# Side-chain substitutions in a minibinder against a DUF985 protein

The target was a DUF985 domain-containing protein from flowering plants (Mesangiospermae), possibly a single domain of the full protein. Its binding site consisted mainly of strands rich in aromatic and aliphatic side chains, bordered by loops.

Target sequence: MATSLSVSPSPCSVPQISKDKVDRAVSSAIYFLLPAGEIARLHRIPCAETWHYYLGEPLTVFEVHDDGQIKITVVGPDLRQGQRPQYTVPPNVWFGAFLTCDIESFTEDGSVFVKAPGRDPAVHYSFVGVTCAPAFQFEDNELAAREDMKALAPKAEAFINYLVPS

Starting minibinder, 88 residues: DHEGRVVDINLRPLDGNLLMVEIVLRERDGAPPLAIHRFPALVFNRDNAALLAEILSDIAARAFPGARIRTTAEWRGEEVFRREHIAQ

In silico complex, binder last:
Amino acid sequence: MATSLSVSPSPCSVPQISKDKVDRAVSSAIYFLLPAGEIARLHRIPCAETWHYYLGEPLTVFEVHDDGQIKITVVGPDLRQGQRPQYTVPPNVWFGAFLTCDIESFTEDGSVFVKAPGRDPAVHYSFVGVTCAPAFQFEDNELAAREDMKALAPKAEAFINYLVPS
Amino acid sequence: DHEGRVVDINLRPLDGNLLMVEIVLRERDGAPPLAIHRFPALVFNRDNAALLAEILSDIAARAFPGARIRTTAEWRGEEVFRREHIAQ
Repeated sequence: MATSLSVSPSPCSVPQISKDKVDRAVSSAIYFLLPAGEIARLHRIPCAETWHYYLGEPLTVFEVHDDGQIKITVVGPDLRQGQRPQYTVPPNVWFGAFLTCDIESFTEDGSVFVKAPGRDPAVHYSFVGVTCAPAFQFEDNELAAREDMKALAPKAEAFINYLVPS
Repeated sequence: DHEGRVVDINLRPLDGNLLMVEIVLRERDGAPPLAIHRFPALVFNRDNAALLAEILSDIAARAFPGARIRTTAEWRGEEVFRREHIAQ
């Protein structure tokens, strides 16, 4: 899998608001299907990225912040379990995503990380929307390097290995 | 020989791992569109493209009982999904 990042080939219909970038739209929106066993790789963009749950299983957004702290948010419909139907990742924060149920158990500090047995991706998936403000562009996208992430958040090594595959 | 609403769903390659999804609603086959919805969708491979098409077909069938739902999807120039049915 060469490219796993969200891409906005067509900006949404909102007017452009930046005169320094003629083609940059105010926002972008895509649908995103994430089946069991697949991941959204750790990356960062200079845009706020909002995840919108539509259907299927909940997914986990994993963040690494510049101070080495991690943040884990479950995007999904079950408010009683603390899931959020909508969640915005701030600009310039390293983040990736995986199906929550693909990981059997983990600690928030990353010292424990246990993968669940494989599951049928035709049955187990998350279907979400992803919006960026301002609009996402390929040139803005920065993929995480595994060793840089391990240096930044060493206790989260297992998450980093999972979200930055070789 | 269907006289009710028609929903056409077409997933076509865009750039990289994106598909352009087009959903067109008509009052009947051959009529001008009542609505057109186009949006990009991110999928990683051909099996996921086919799965997305199936999901969208199922969503449309639930939303438009009695309508003819026609769904096609391409990945890298190959058809990976085709379904035509009357929504229950």

Every structure and binding outcome described here was predicted by computation, not measured. Each trial was compared with the current lead, the best design up to that point.

## The paired strand and its loop

The binder's third strand paired with the target through backbone hydrogen bonds to target Y31 and L33. Trial 1 made V43I in the loop after this strand, where valine grazed target L33. Under V43I, the predicted interface became neither stronger nor weaker, and the starting design remained the lead. The pose shifted and binder L42 lost its backbone bond to target L33. Isoleucine stayed peripheral, probably leaving its extra carbon little to do.

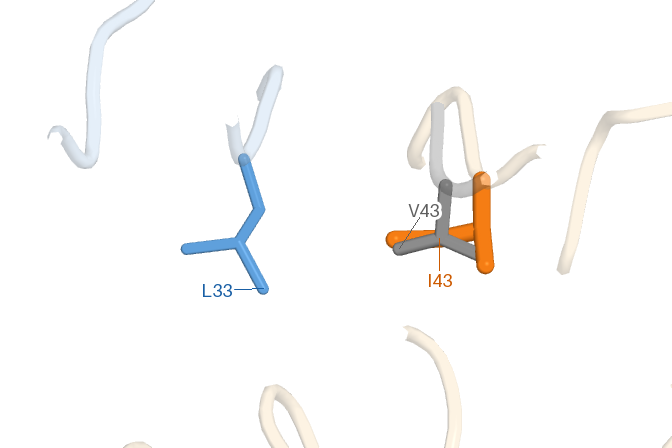
V43I beside target L33, with the old side chain in gray, the new one in orange and target residues in blue. The close-ups each come from a single predicted structure, whose polar contacts are dashed; the text follows the consensus of the predictions, so the two can differ.

Trial 2 placed H37W in the third strand, where histidine lightly touched target Y31. Introduced into this binder, H37W was a neutral change for predicted binding and was not kept. Tryptophan found no steady partner, suggesting that its large ring added no useful surface.

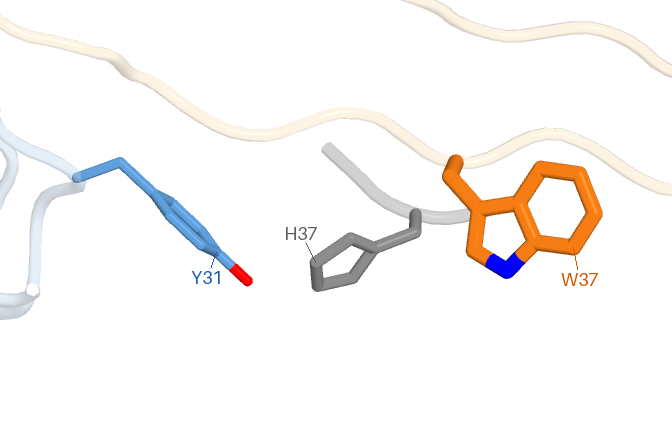
H37W near target Y31.

Trial 3 tested L42F in the same strand, where leucine lay against target I30 and F32. When L42F was introduced, predicted binding improved greatly, and the variant became the current lead. Phenylalanine kept the backbone bonds and the contact with target F32. In the shifted pose, binder F44 reached target P35 and I39, while binder N45 and N48 lost hydrogen bonds to target E38. The flat ring may have suited the aromatic target F32 and helped seat the neighboring loop.

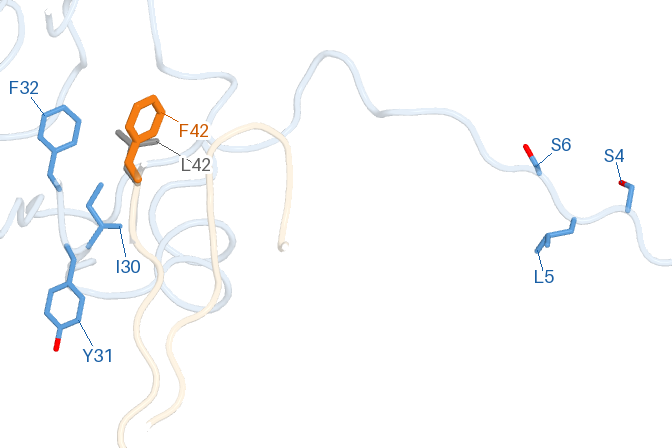
L42F with target I30, Y31 and F32.

Trial 4 combined F42I+F44N. Both phenylalanines had touched target F32, and binder F44, in the loop, also met target L34, P35, E38 and I39. The computed verdict on the pair was sharply reduced binding. Isoleucine lacked the backbone bond to target L33, and asparagine replaced broad packing with a hydrogen bond to target E38. Losing either ring could have been responsible.

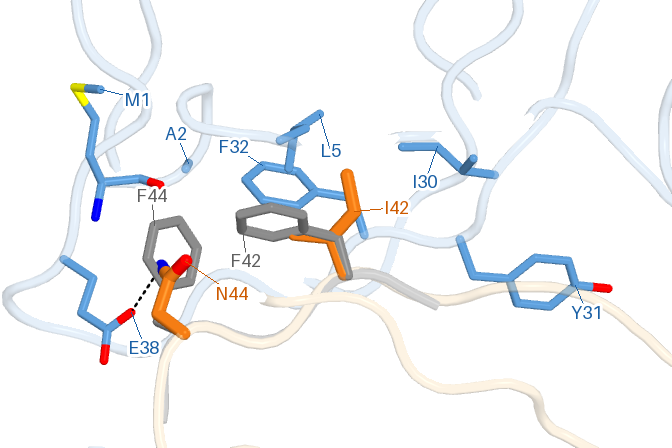
F42I+F44N with target I30, Y31, F32 and E38, the old binder overlaid on the new pose.

## The helix and the strand positions

Trial 5 made L56M in the binder's first helix, where leucine only brushed target F127. Under L56M, the modelled interface was about as strong as before, so leucine stayed. Methionine packed against target Y31 and F127, but the cost of ordering a flexible chain may have offset those contacts.

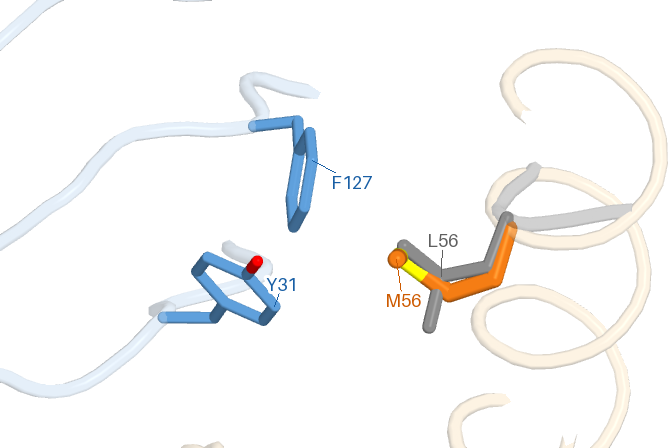
L56M with target Y31 and F127, the old binder overlaid on the new pose.

Trial 6 tested F42V, replacing the ring that rested on target F32. In this binder, F42V was a major setback for predicted binding. Valine kept the backbone bonds and still touched target F32, although binder F44 lost target I39. Valine generally suits strands, so its smaller, nonaromatic surface was the likelier problem.

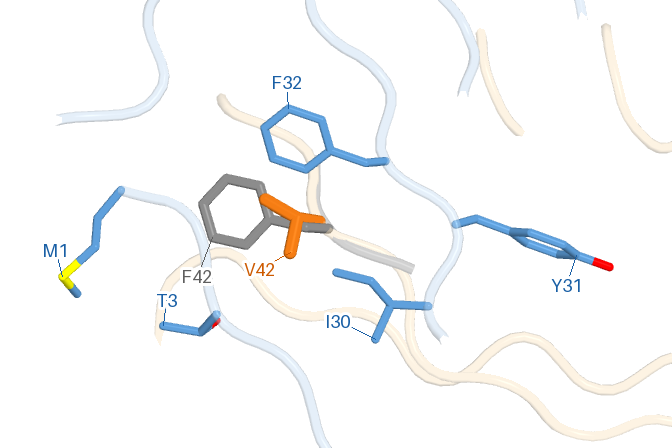
F42V with target I30, Y31 and F32.

Trial 7 combined D15R+F42Y. Binder D15, in the first strand, had no steady target contact, while binder F42 lay against target F32. When the pair was introduced, predicted binding improved, and both substitutions were carried forward. Arginine reached target F138, and tyrosine preserved phenylalanine's contacts. Arginine often packs well against aromatic rings, but the gain could not be assigned to either substitution alone.

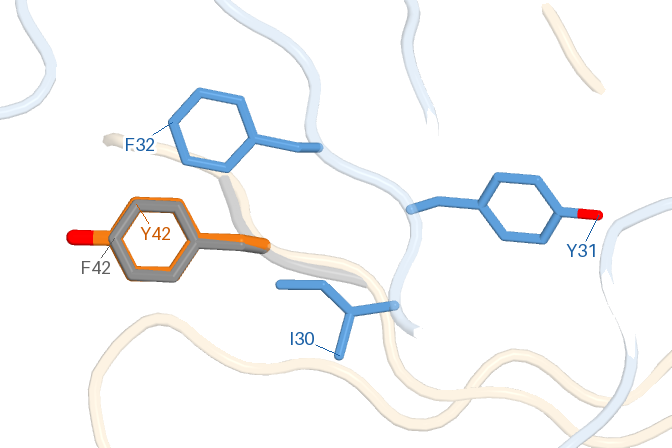
F42Y with target I30, Y31 and F32, the old binder overlaid on the new pose.

Trial 8 made H37Y+F44Y, changing the histidine that skimmed target Y31 and the loop ring nestled among target F32, L34, P35, E38 and I39. The verdict was much weaker predicted binding. Binder Y37 had no stable contact, and binder Y44 hydrogen-bonded to the backbone of target I39 instead of packing against that residue. Accommodating this hydroxyl may have disturbed the fit, though H37Y could also have contributed.

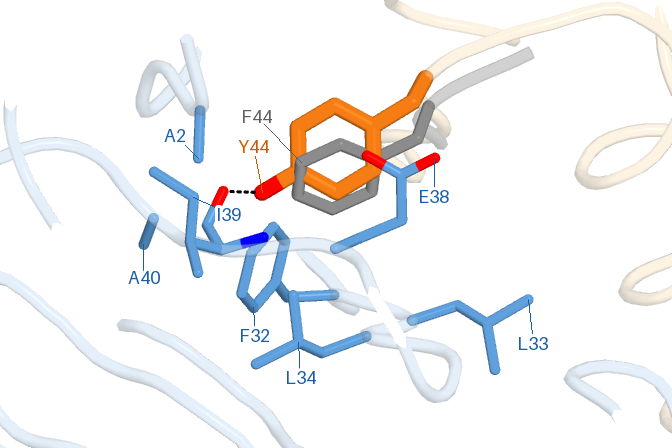
F44Y among target F32, L34, E38 and I39.

Trial 9 tested Y42M at the strand position facing target F32. Under Y42M, the predicted interface became far weaker. The pose shifted, yet methionine retained the same partners and backbone bonds, so the contacts alone did not explain the loss. Together with leucine and valine, it suggested that this position needed a ring as well as hydrophobicity.

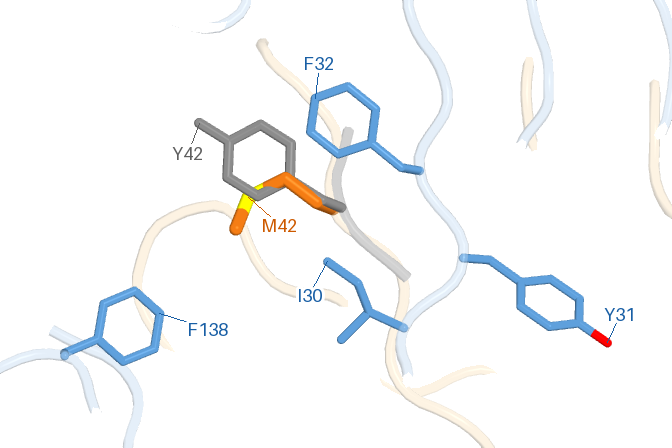
Y42M with target I30, Y31, F32 and F138.

Trial 10 made H37L, again replacing the histidine at the edge of target Y31. Introduced into the current lead, H37L was a setback for predicted binding. The pose moved, and leucine made no lasting target contact. Tryptophan had lost the same light touch without penalty in an earlier lead, so the cause remained unclear.

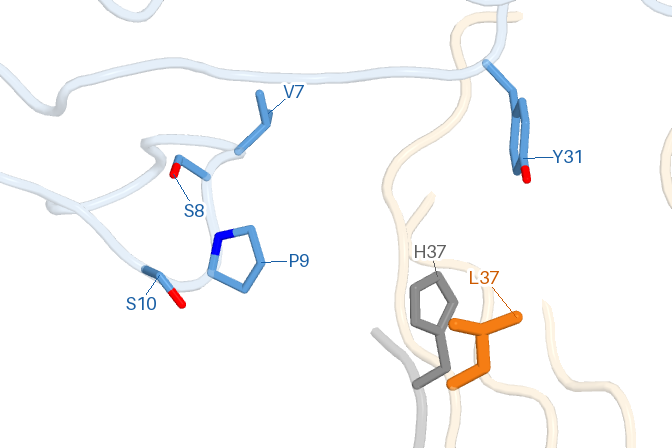
H37L with target Y31 and the target segment from V7 to S10.

Trial 11 placed F39Q in the third strand, where phenylalanine leaned on target Y31. When F39Q was introduced, computed binding improved, and this variant became the current lead. Glutamine kept target Y31 and added target A29. As the pose shifted, binder I55 gained contact with target L55, and binder L56 with target F127. The slimmer side chain may have let the helix settle closer.

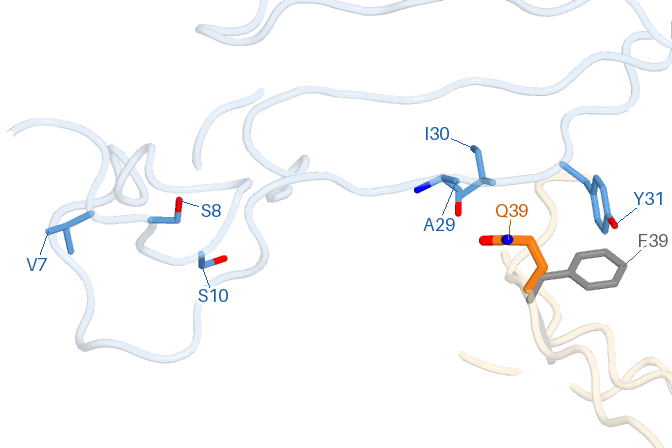
F39Q with target A29, I30 and Y31.

## Contacts flanking the paired strand

Trial 12 combined N48M+I55M in the first helix. Binder N48 had touched target L33 and P35, and binder I55 had met target L33, L55, Y125 and F127. The verdict was essentially unchanged predicted binding, and neither substitution was kept. Binder M48 added target P121, but binder M55 lost target L33, and contacts from binder L56 and I59 also fell away. Gains and losses plausibly cancelled.

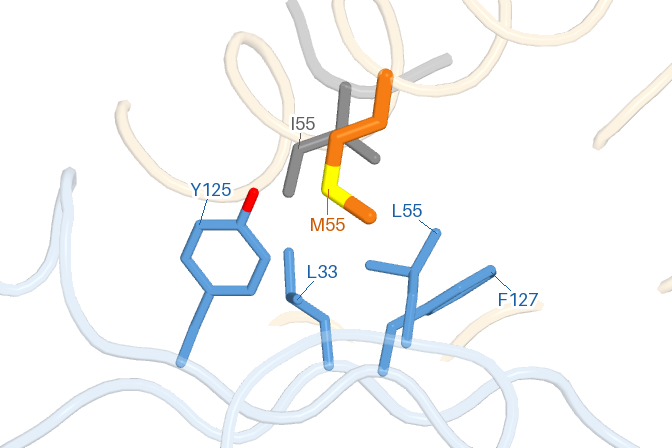
I55M with target L33, L55, Y125 and F127.

Trial 13 made R15Y+F44G, changing the arginine against target F138 and the loop ring lying between target F32 and I39. Under this pair, the modelled interface became weaker. Tyrosine still met target F138, whereas glycine had no steady contact. Lost loop packing was a likely cause, although this trial did not separate the substitutions.

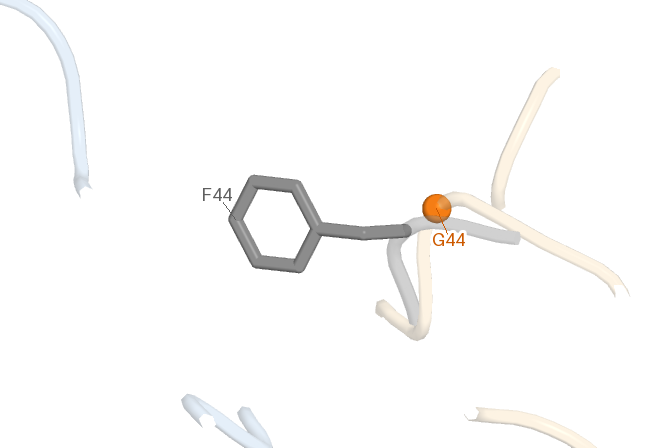
F44G, with the old binder overlaid on the new pose and no target residue close enough to be drawn.

Trial 14 tested F44S alone, replacing the ring that touched target F32, L34, P35, E38 and I39. In this binder, F44S was a setback for computed binding. Serine hydrogen-bonded to target E38, as did binder N45 and N48. These polar contacts, which must compete with water, apparently could not make up for the ring's packing.

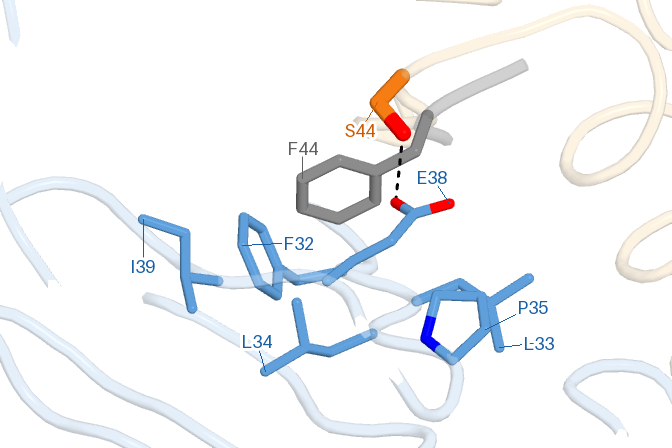
F44S with target F32, L34, P35, E38 and I39.

Trial 15 made R15K in the first strand, where arginine rested on target F138. When R15K was introduced, predicted binding was left essentially unchanged, and arginine was retained. Lysine kept the positive charge but only grazed target F138, suggesting that close packing there mattered little.

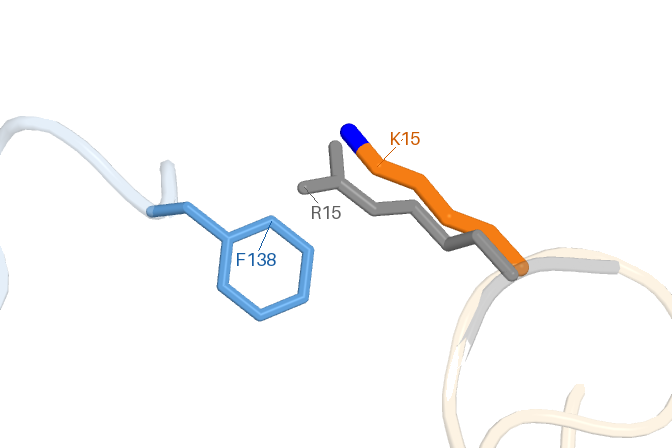
R15K beside target F138.

## The whole interface

The best design overall came from trial 11 and carried D15R+F39Q+L42Y relative to the start. Its predicted binding was far better than the starting design's, and its interface was modelled with confidence.

Final sequence: DHEGRVVDINLRPLRGNLLMVEIVLRERDGAPPLAIHRQPAYVFNRDNAALLAEILSDIAARAFPGARIRTTAEWRGEEVFRREHIAQ

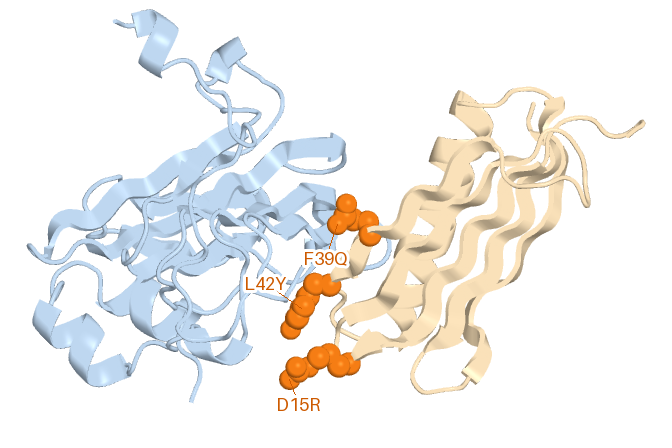
The final complex, with the target in pale blue, the binder in pale orange and side chains that differ from the start as orange spheres.

Against this target, the predictions favored a binder strand whose positions 40 and 42 paired with the backbone of target Y31 and L33. Beside it, aliphatic helix residues at binder positions 51, 52, 55, 56 and 59 covered target L33, L55, Y125 and F127.

The clearest preferences were for phenylalanine or tyrosine at binder position 42, against target F32, and phenylalanine at 44, reaching target L34, P35 and I39. Glutamine was favored over phenylalanine at binder position 39, while arginine and lysine served about equally at 15. No replacement bettered binder H37, which packed against and hydrogen-bonded to target Y31 in the final model.

The predictions argued against nonaromatic residues at binder position 42, leucine at 37, and trading the ring at 44 for a small polar side chain, even one that bonded to target E38. The methionines tried in the helix made new contacts but brought no predicted gain in binding.